Target, a HicB family antitoxin from a Clostridiales bacterium: MRNIMKYKGYWAEISYSDEDECFCGQVEGLKKDLILFEGNTVKELKKDFKDAINHYLQTCKDTNSLPEKQCKGSLNVRLGTELHTKAKIKSLEKHISINELIKDAVAAYLKTN

Starting design, a 91-residue minibinder: MSEEELKSIAEKIKEALKAGKKTIVPEFPSGFVPIIVRKSSKMPVTVTQEGNTLTIKAGRYELRVEFDPENGTITFRRNGKEETIPLREEQ

The predicted pose of the binder on its target:
């Protein structure tokens, strides 16, 4: 199990950096915005992460800027030919797109796991 | 000119750092201006600008913004990864 911080739809791993001599990190996956956080303890790090996200979101609101998200809601997947074929046939049988079938499957998996 | 815009952004970031601000918010109308949020001085944030490249460093973390006016692109380089996008679509 990885140690993950989560707040308002953002996540980050908890890690210590010997080079920086602190628990520290950034919000990964953003294109242009740099959100940094640090702490001397895990408790302080978690607080700084939340504070950084709050400041970022407030800044976006104050400047009429759209906050960047770590995931855009679109991805490419490689299912392999066998699974791809089964998913396509099932989507046709259900009268839904393969995209919707995959969304439903992922949602079901996350609900139980 | 794009280089002068980057120079102005770099100067505003440097001024915010000198003022001790924990959240650095250089905002311009373009979509390439980084919003920088940090709380602590353990990872000092430095900013350099050379030509059409703006570099922001904090400890081991780095964001480079490279503007290429000849090809109409902007490239974001971040911890060994990069993404190149076109500048804004024609209005």
């Amino acid at each position: 199990m990885r140690n993950i911080m989560k707040y308002k739809g953002y996540w980050a791993e908890i890690s210590y950096s010997d080079e920086d001599e602190c628990f520290c990190g950034q919000v990964e996956g953003l294109k242009k915005d740099l959100i940094l956080f640090e702490g001397n303890t895990v408790k302080e790090l978690k607080k700084d992460f939340k504070d950084a996200i709050n400041h970022y979101l407030q800044t976006c609101k104050d400047t009429n800027s759209l906050p960047e998200k770590q995931c855009k809601g679109s991805l490419n997947v490689r299912l392999g030919t066998e699974l791809h074929t089964k998913a396509k046939i099932k989507s046709l049988e259900k009268h839904i797109s393969i995209n919707e079938l995959i969304k439903d499957a992922v949602a079901a998996y996350l609900k139980t796991n | 000119m794009s280089e002068e815009e980057l120079k102005s952004i770099a100067e505003k970031i440097k001024e915010a750092l000198k003022a001790g601000k924990k959240t650095i918010v250089p905002e311009f109308p373009s979509g390439f201006v980084p919003i920088i949020v940090r709380k602590s001085s353990k990872m000092p944030v430095t900013v350099t600008q050379e030509g059409n490249t703006l570099t922001i460093k904090a400890g081991r973390y780095e964001l480079r913004v490279e503007f290429d006016p000849e090809n109409g692109t902007i490239t974001f380089r971040r911890n060994g990864k990069e993404e190149t996008i076109p500048l804004r679509e024609e209005q």

The site centres on a target strand, L34 to E38, with which the binder's first strand pairs through backbone hydrogen bonds. On one side lies a helix bearing target D48, A52, Y56 and T59, and on the other a sheet bearing C24 and Q26. Target K31 and K32 make one end of the site basic, while D20 and E38 make the other acidic.

All structures and outcomes here are computer predictions, with nothing measured in the laboratory. Each candidate carries one or more binder substitutions and is compared with the template, the best design so far, which at first is the starting design.

## Candidate 1: K42R

Binder loop residue K42 packs against target C22 and E38, with hydrogen bonds to N40 and, through the backbone, E38. Arginine leaves predicted binding about the same, so the template stays. It gives up C22 but keeps both bonds, and its positive charge probably suits this acidic region as well as lysine's.

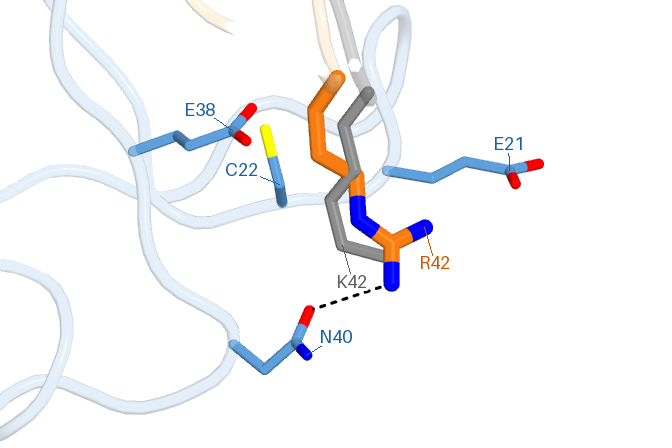
K42R beside target E21, C22, E38 and N40, with the old side chain gray, the new one orange and target residues blue. The close-ups each come from a single predicted structure, whose polar contacts are dashed; a bond that most other predictions lack is treated as absent in the text.

## Candidate 2: R60D

R60, in another binder loop, only grazes target S15, S17 and D20. No real change in binding is predicted, and the template stands. Aspartate finds no lasting contact, and the charge reversal is probably tolerated because arginine was contributing little.

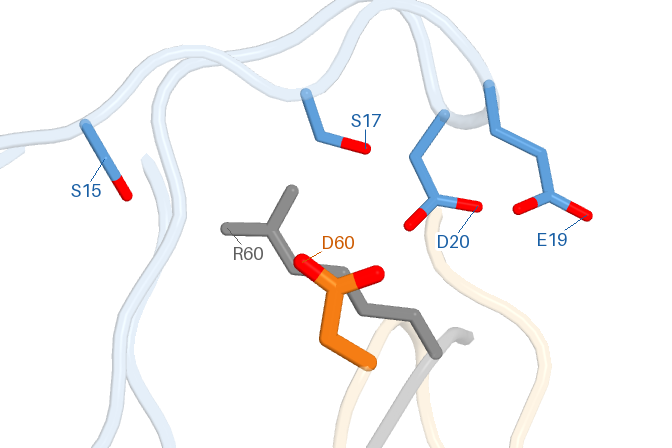
R60D near target S15, S17, E19 and D20.

## Candidate 3: F32W

The binder's loop residue F32 brushes target K32. This candidate is expected to bind much like the template and is set aside. Tryptophan makes no consistent contact, so its larger ring seems to add nothing.

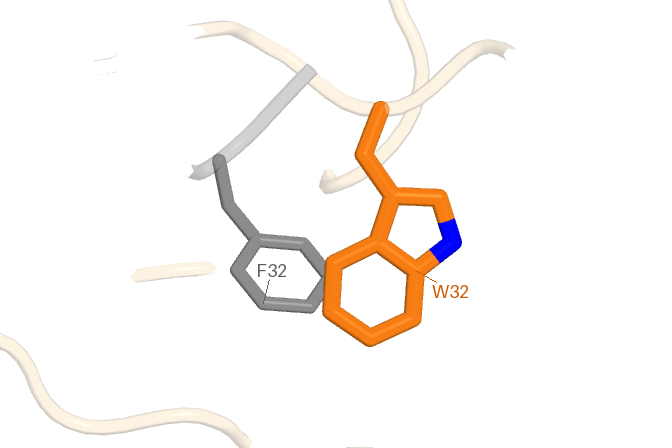
F32W, with the old binder laid onto the new pose and no target residue close enough to draw.

## Candidate 4: Y61E

Y61, on the binder's fourth strand, lies across target C24, G25, Q26 and L36. Predicted binding holds level, leaving the template in place. Glutamate packs only on Q26 and sits near the like-charged target E28, while binder R78 loses its bond to Q26. The contacts do not explain why this costs so little.

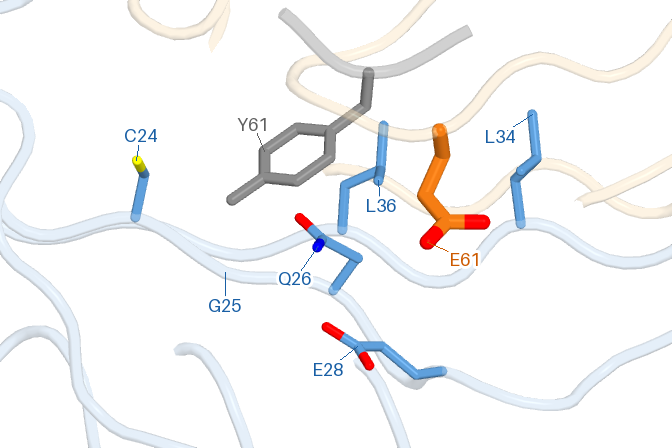
Y61E among target C24, G25, Q26, E28, L34 and L36.

## Candidate 5: R38S

Binder R38, just past the first strand, packs on target L36. Serine brings a predicted gain, and this candidate becomes the template.

S38 hydrogen bonds to target E38 and D48, and binder K22 gains a salt bridge to D48 and packing on H55. The strand pairing also changes, with binder P34 and I36 taking over the backbone bonds of I35 and V37. A small polar side chain probably fits where arginine cannot, letting the strand settle one residue along.

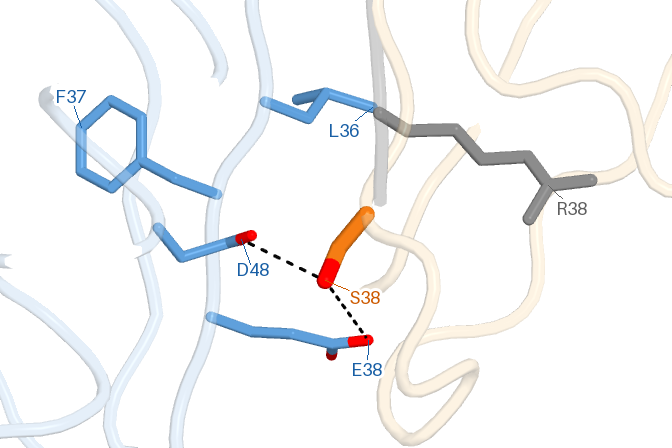
R38S with target L36, F37, E38 and D48.

## Candidate 6: E83S

E83, on the binder's sixth strand, rests against target K31. The prediction is essentially unchanged, and serine is not adopted. It still packs on K31, suggesting that this position does not need a negative charge.

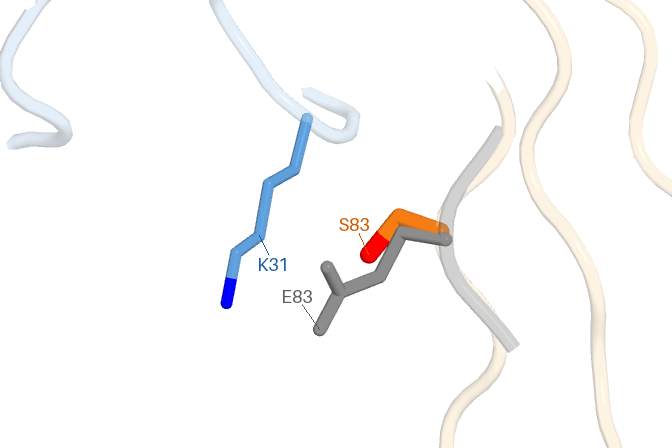
E83S next to target K31.

## Candidate 7: K42E

In the template, binder K42 touches target C22 and makes its backbone bond to E38. Glutamate causes a large predicted loss and is rejected. No reliable binding pose emerges. Since arginine was tolerated, a likely cause is repulsion between the new negative charge and target E38 and its acidic neighbours.

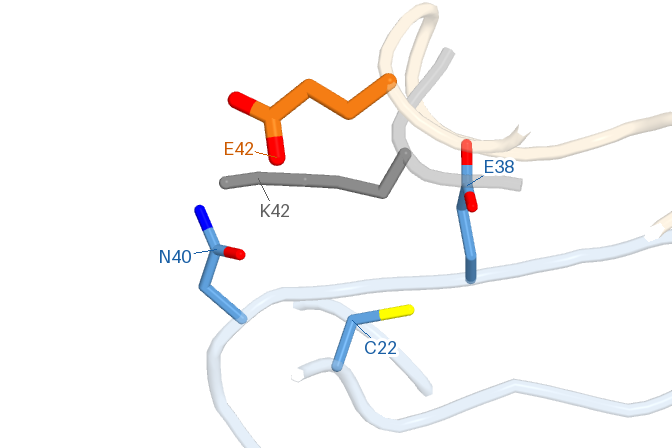
K42E laid onto the earlier design's pose, with target C22, E38 and N40.

## Candidate 8: R60K

Binder R60 now hydrogen bonds to target S15. With lysine, expected binding neither rises nor falls appreciably, and the template is kept. The bond survives, as is reasonable for another long hydrogen bond donor.

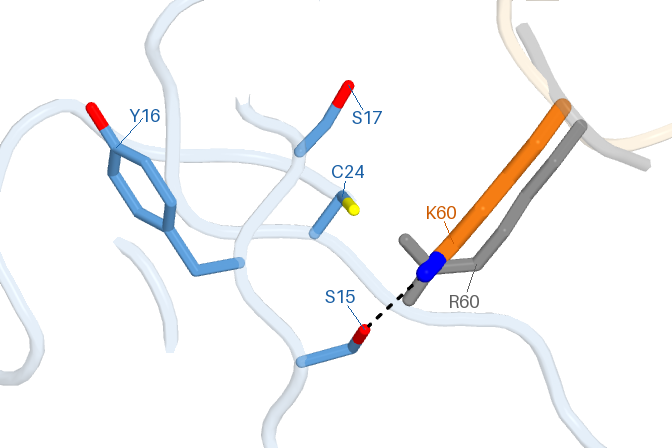
R60K alongside target S15, Y16, S17 and C24.

## Candidate 9: G59N + R78D + E83T

Binder loop residue G59 lies at the fringe of target D20, and E83 packs on K31. R78, on the fifth strand, packs on target L30 and L34 and hydrogen bonds to Q26 and the D33 backbone. This candidate is expected to be a weaker binder and is dropped.

The pose shifts: N59 bonds to target Q26, D78 packs on K31, and T83 loses contact. Aspartate can neither reach nor donate hydrogen bonds as arginine does, a plausible cause, though the three effects cannot be separated.

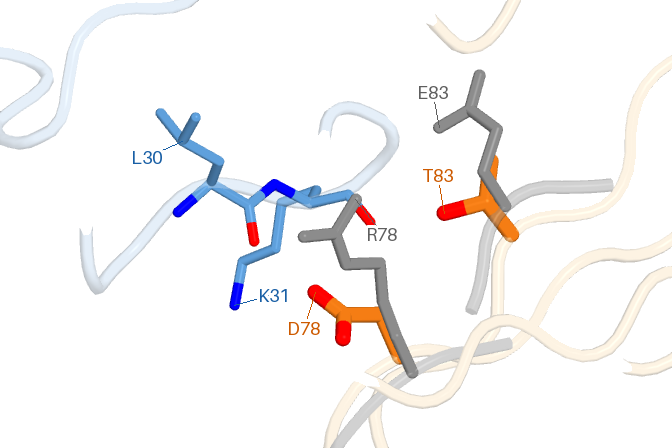
R78D and E83T near target L30 and K31, with the old binder laid onto the new pose.

## Candidate 10: I36Q + G59Y

Binder I36 pairs with the backbone of target L34 and L36 and packs on target I35, A52, H55 and Y56, while G59 skims D20. A large loss is predicted, so neither substitution is kept.

The pose moves, with Q36 sliding to target D33 and binder S38 taking over its pairing. Y59 packs on target D20, C22 and C24. Polar glutamine may suit isoleucine's largely hydrophobic seat poorly, but tyrosine could share responsibility.

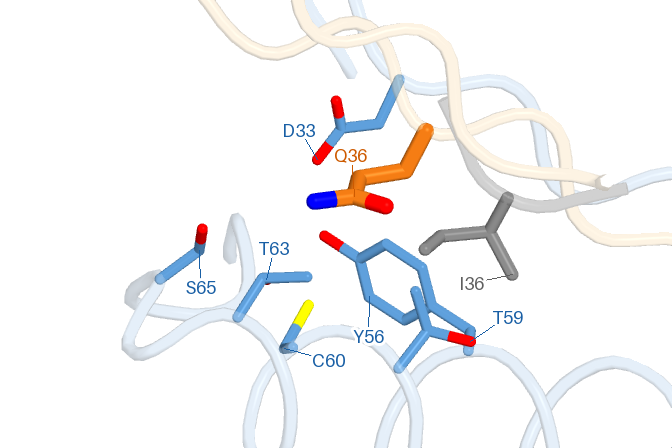
I36Q with target D33, Y56, T59, C60, T63 and S65, the old binder laid onto the new pose.

## Candidate 11: V25I + E83Q

Binder loop residue V25 packs on target T59, and E83 on K31. The pair is expected to make a much weaker binder and is discarded. Both new residues keep those contacts, but binder F32 leaves target T63 and binder P34 loses its backbone bond to L34. Extra bulk at 25 might disturb the strand, though the contacts hardly explain so large a drop.

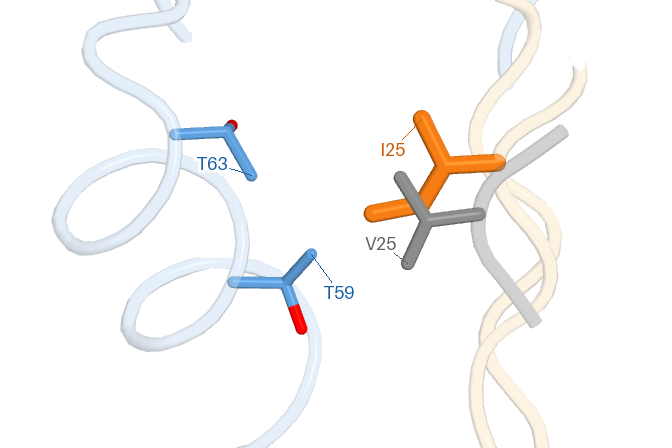
V25I beside target T59 and T63.

## Candidate 12: K22V + F32Y + M43Y

All three positions are in binder loops. K22 forms salt bridges with target D48 and D51 and packs on H55, F32 touches T63, and M43 packs on D20 and C24 with a backbone bond to E38. Predicted binding falls sharply, and the template remains. No dependable pose is found. Valine cannot form salt bridges and tyrosine may crowd position 43, but neither effect is isolated.

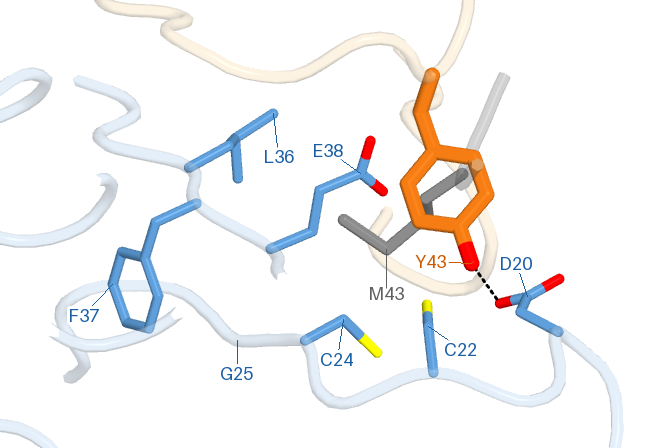
M43Y with target D20, C22, C24, G25, L36, F37 and E38.

## Candidate 13: I35T + F76A

On the binder's first and fifth strands, I35 packs on target L34 and F76 on target K32. The result is a predicted loss, and the candidate is dropped. A76 loses contact, while T35 takes up the contacts with target D33, L34, Y56 and T59 that isoleucine had at the start. Reduced hydrophobic packing may let the strand slip back to its original alignment.

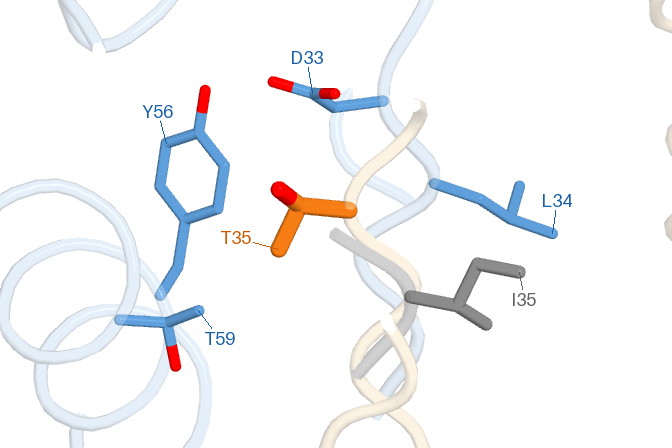
I35T against target D33, L34, Y56 and T59.

## Candidate 14: S40E + V45I + E83Y

In the binder's loops, S40 hydrogen bonds to target E38 and V45 has no regular partner, while E83 touches K31. A weaker binder is expected, so the template holds.

I45 stays out of contact and Y83 packs on K31. E40 scarcely meets target E38, and binder S38 loses both hydrogen bonds. Repulsion between the glutamates is a reasonable suspect, although S40E is not tested alone.

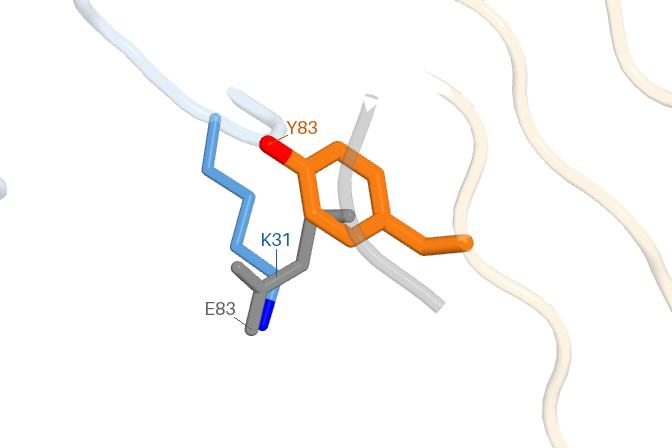
E83Y beside target K31.

## Candidate 15: P34I + G59F + K81E

P34, on the binder's first strand, pairs with target L34 and packs on D33, Y56 and T59. G59 is barely within reach of target D20, and K81, on the sixth strand, has no settled contact. This candidate is expected to be a stronger binder and becomes the template.

I34 adds a backbone bond to target D33 and extends its packing to C60. Unlike proline, isoleucine has a backbone NH to donate, which may help secure the strand. F59 covers target S17 and C24, while E81 stays clear. Both new hydrophobic side chains could contribute to the gain.

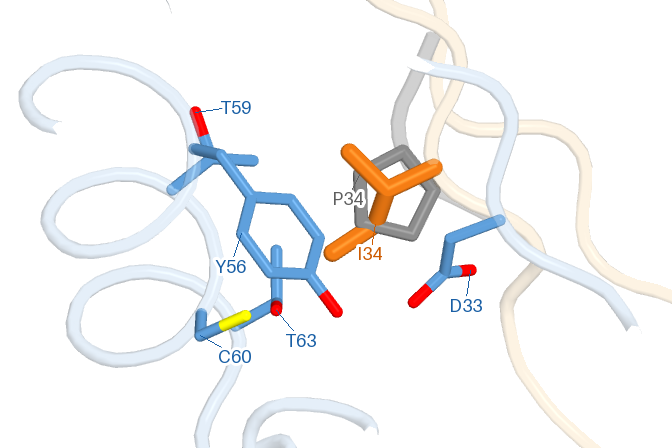
P34I with target D33, Y56, T59, C60 and T63.

## Candidate 16: K42H + I56L + A58L

Binder K42 contacts target C22, E38 and N40. On the third strand, I56 packs on target L34 and A58 just reaches L36. These substitutions give a large predicted loss and are not retained.

Yet H42 adds a bond to target E38, L56 keeps L34, and L58 packs on L36. The contacts offer little explanation, though losing the positive charge at 42 would fit the earlier results there.

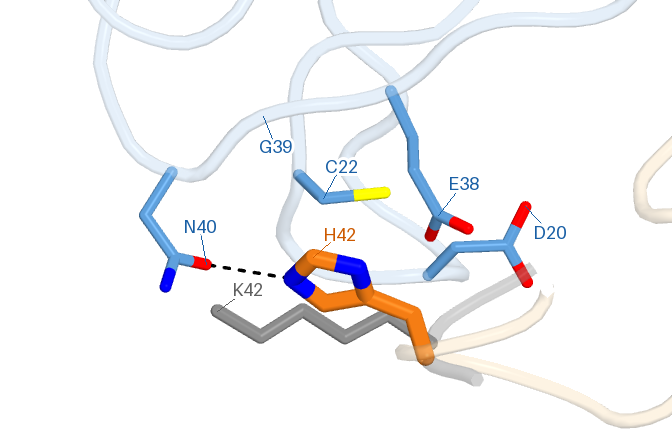
K42H among target D20, C22, E38, G39 and N40.

## Candidate 17: K14R

K14, in the binder's first helix, makes no persistent target contact. Predicted binding is about equal, and the template is unchanged. Arginine also stays clear, so a neutral result makes sense.

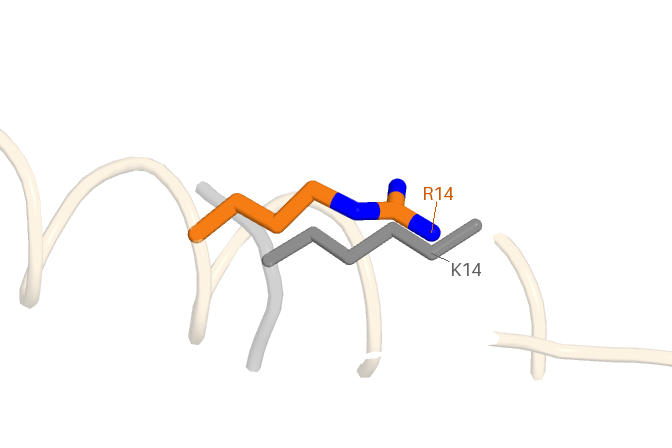
K14R, with no target residue near enough to draw.

## Candidate 18: M43F + R60A + F76Y

Binder M43 packs on target C24 and L36 and makes a backbone bond to E38, R60 bonds to S15, and F76 rests on K32. The candidate is expected to be a far weaker binder and is rejected.

F43 moves to target D20 and C22 and loses the backbone bond, A60 makes no contact, and Y76 keeps K32. A rigid ring may fit worse than flexible methionine, consistent with candidate 12, but both cases involve other substitutions.

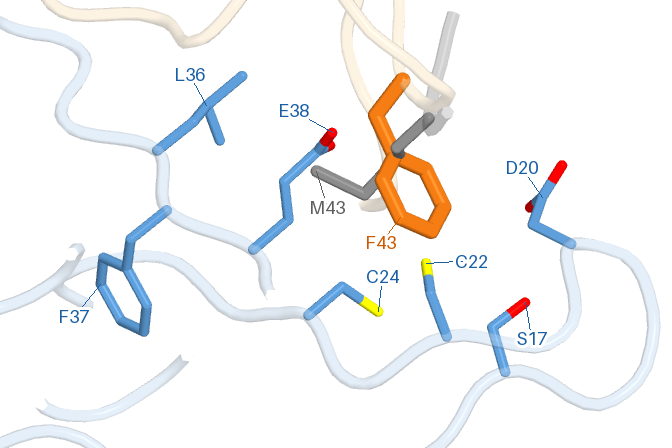
M43F with target S17, D20, C22, C24, L36, F37 and E38.

## Candidate 19: F32H + E83A

Binder F32 packs on target T63. E83 forms a salt bridge with target K31 but also lies near the like-charged E68. A gain is predicted, making this the new template.

H32 makes a backbone bond to target K32, A83 still packs on K31, and binder I35 regains target L34. The loop may sit better, or removing repulsion may offset the lost salt bridge; neither substitution can be credited alone.

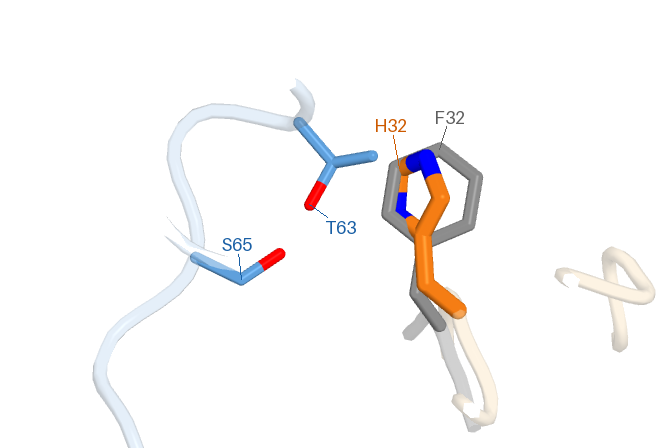
F32H near target T63 and S65.

## The resulting design

Candidate 19 is the best design overall: MSEEELKSIAEKIKEALKAGKKTIVPEFPSGHVIIIVSKSSKMPVTVTQEGNTLTIKAFRYELRVEFDPENGTITFRRNGEEATIPLREEQ

It carries F32H + P34I + R38S + G59F + K81E + E83A and is expected to be a far stronger binder than the starting design, with a confidently modelled interface.

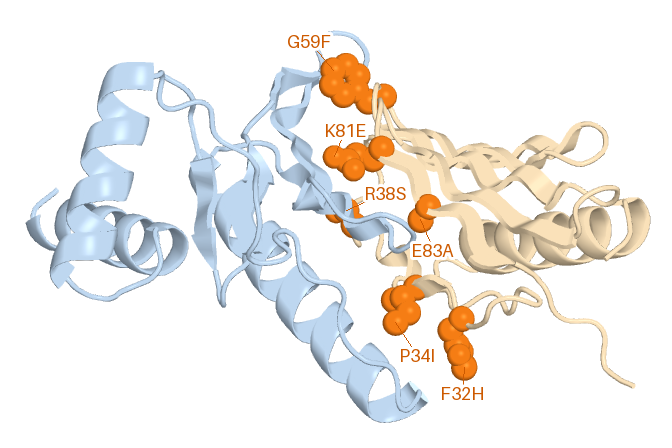
The final complex, target pale blue and binder pale orange, with side chains that differ from the start as orange spheres.

## What this target wants

The predictions favor a binder strand paired with target D33 to L36, with hydrophobic side chains at binder positions 34 to 36. Isoleucines 34 and 36 cover the target helix around Y56, while 35 packs on target L34. A small polar residue at binder 38, bonding to target D48, has the clearest support, since R38S gives a predicted gain by itself.

At the acidic end, the predictions favor lysine or arginine at binder 42 and, less certainly, serine at 40 and methionine at 43. Binder F59 and Y61 cover the target sheet around C24, although 61 tolerates glutamate in the starting design. At the basic end, the best design has histidine at 32, phenylalanine at 76, hydrogen-bonding arginine at 78 and alanine at 83. Positions 14 and 60 appear permissive.

The clearest thing to avoid is a negative charge at binder 42. Acidic residues at 40 or 78, polar ones at 35 or 36, and aromatic rings at 43 also accompany predicted losses, though only in combination with other substitutions.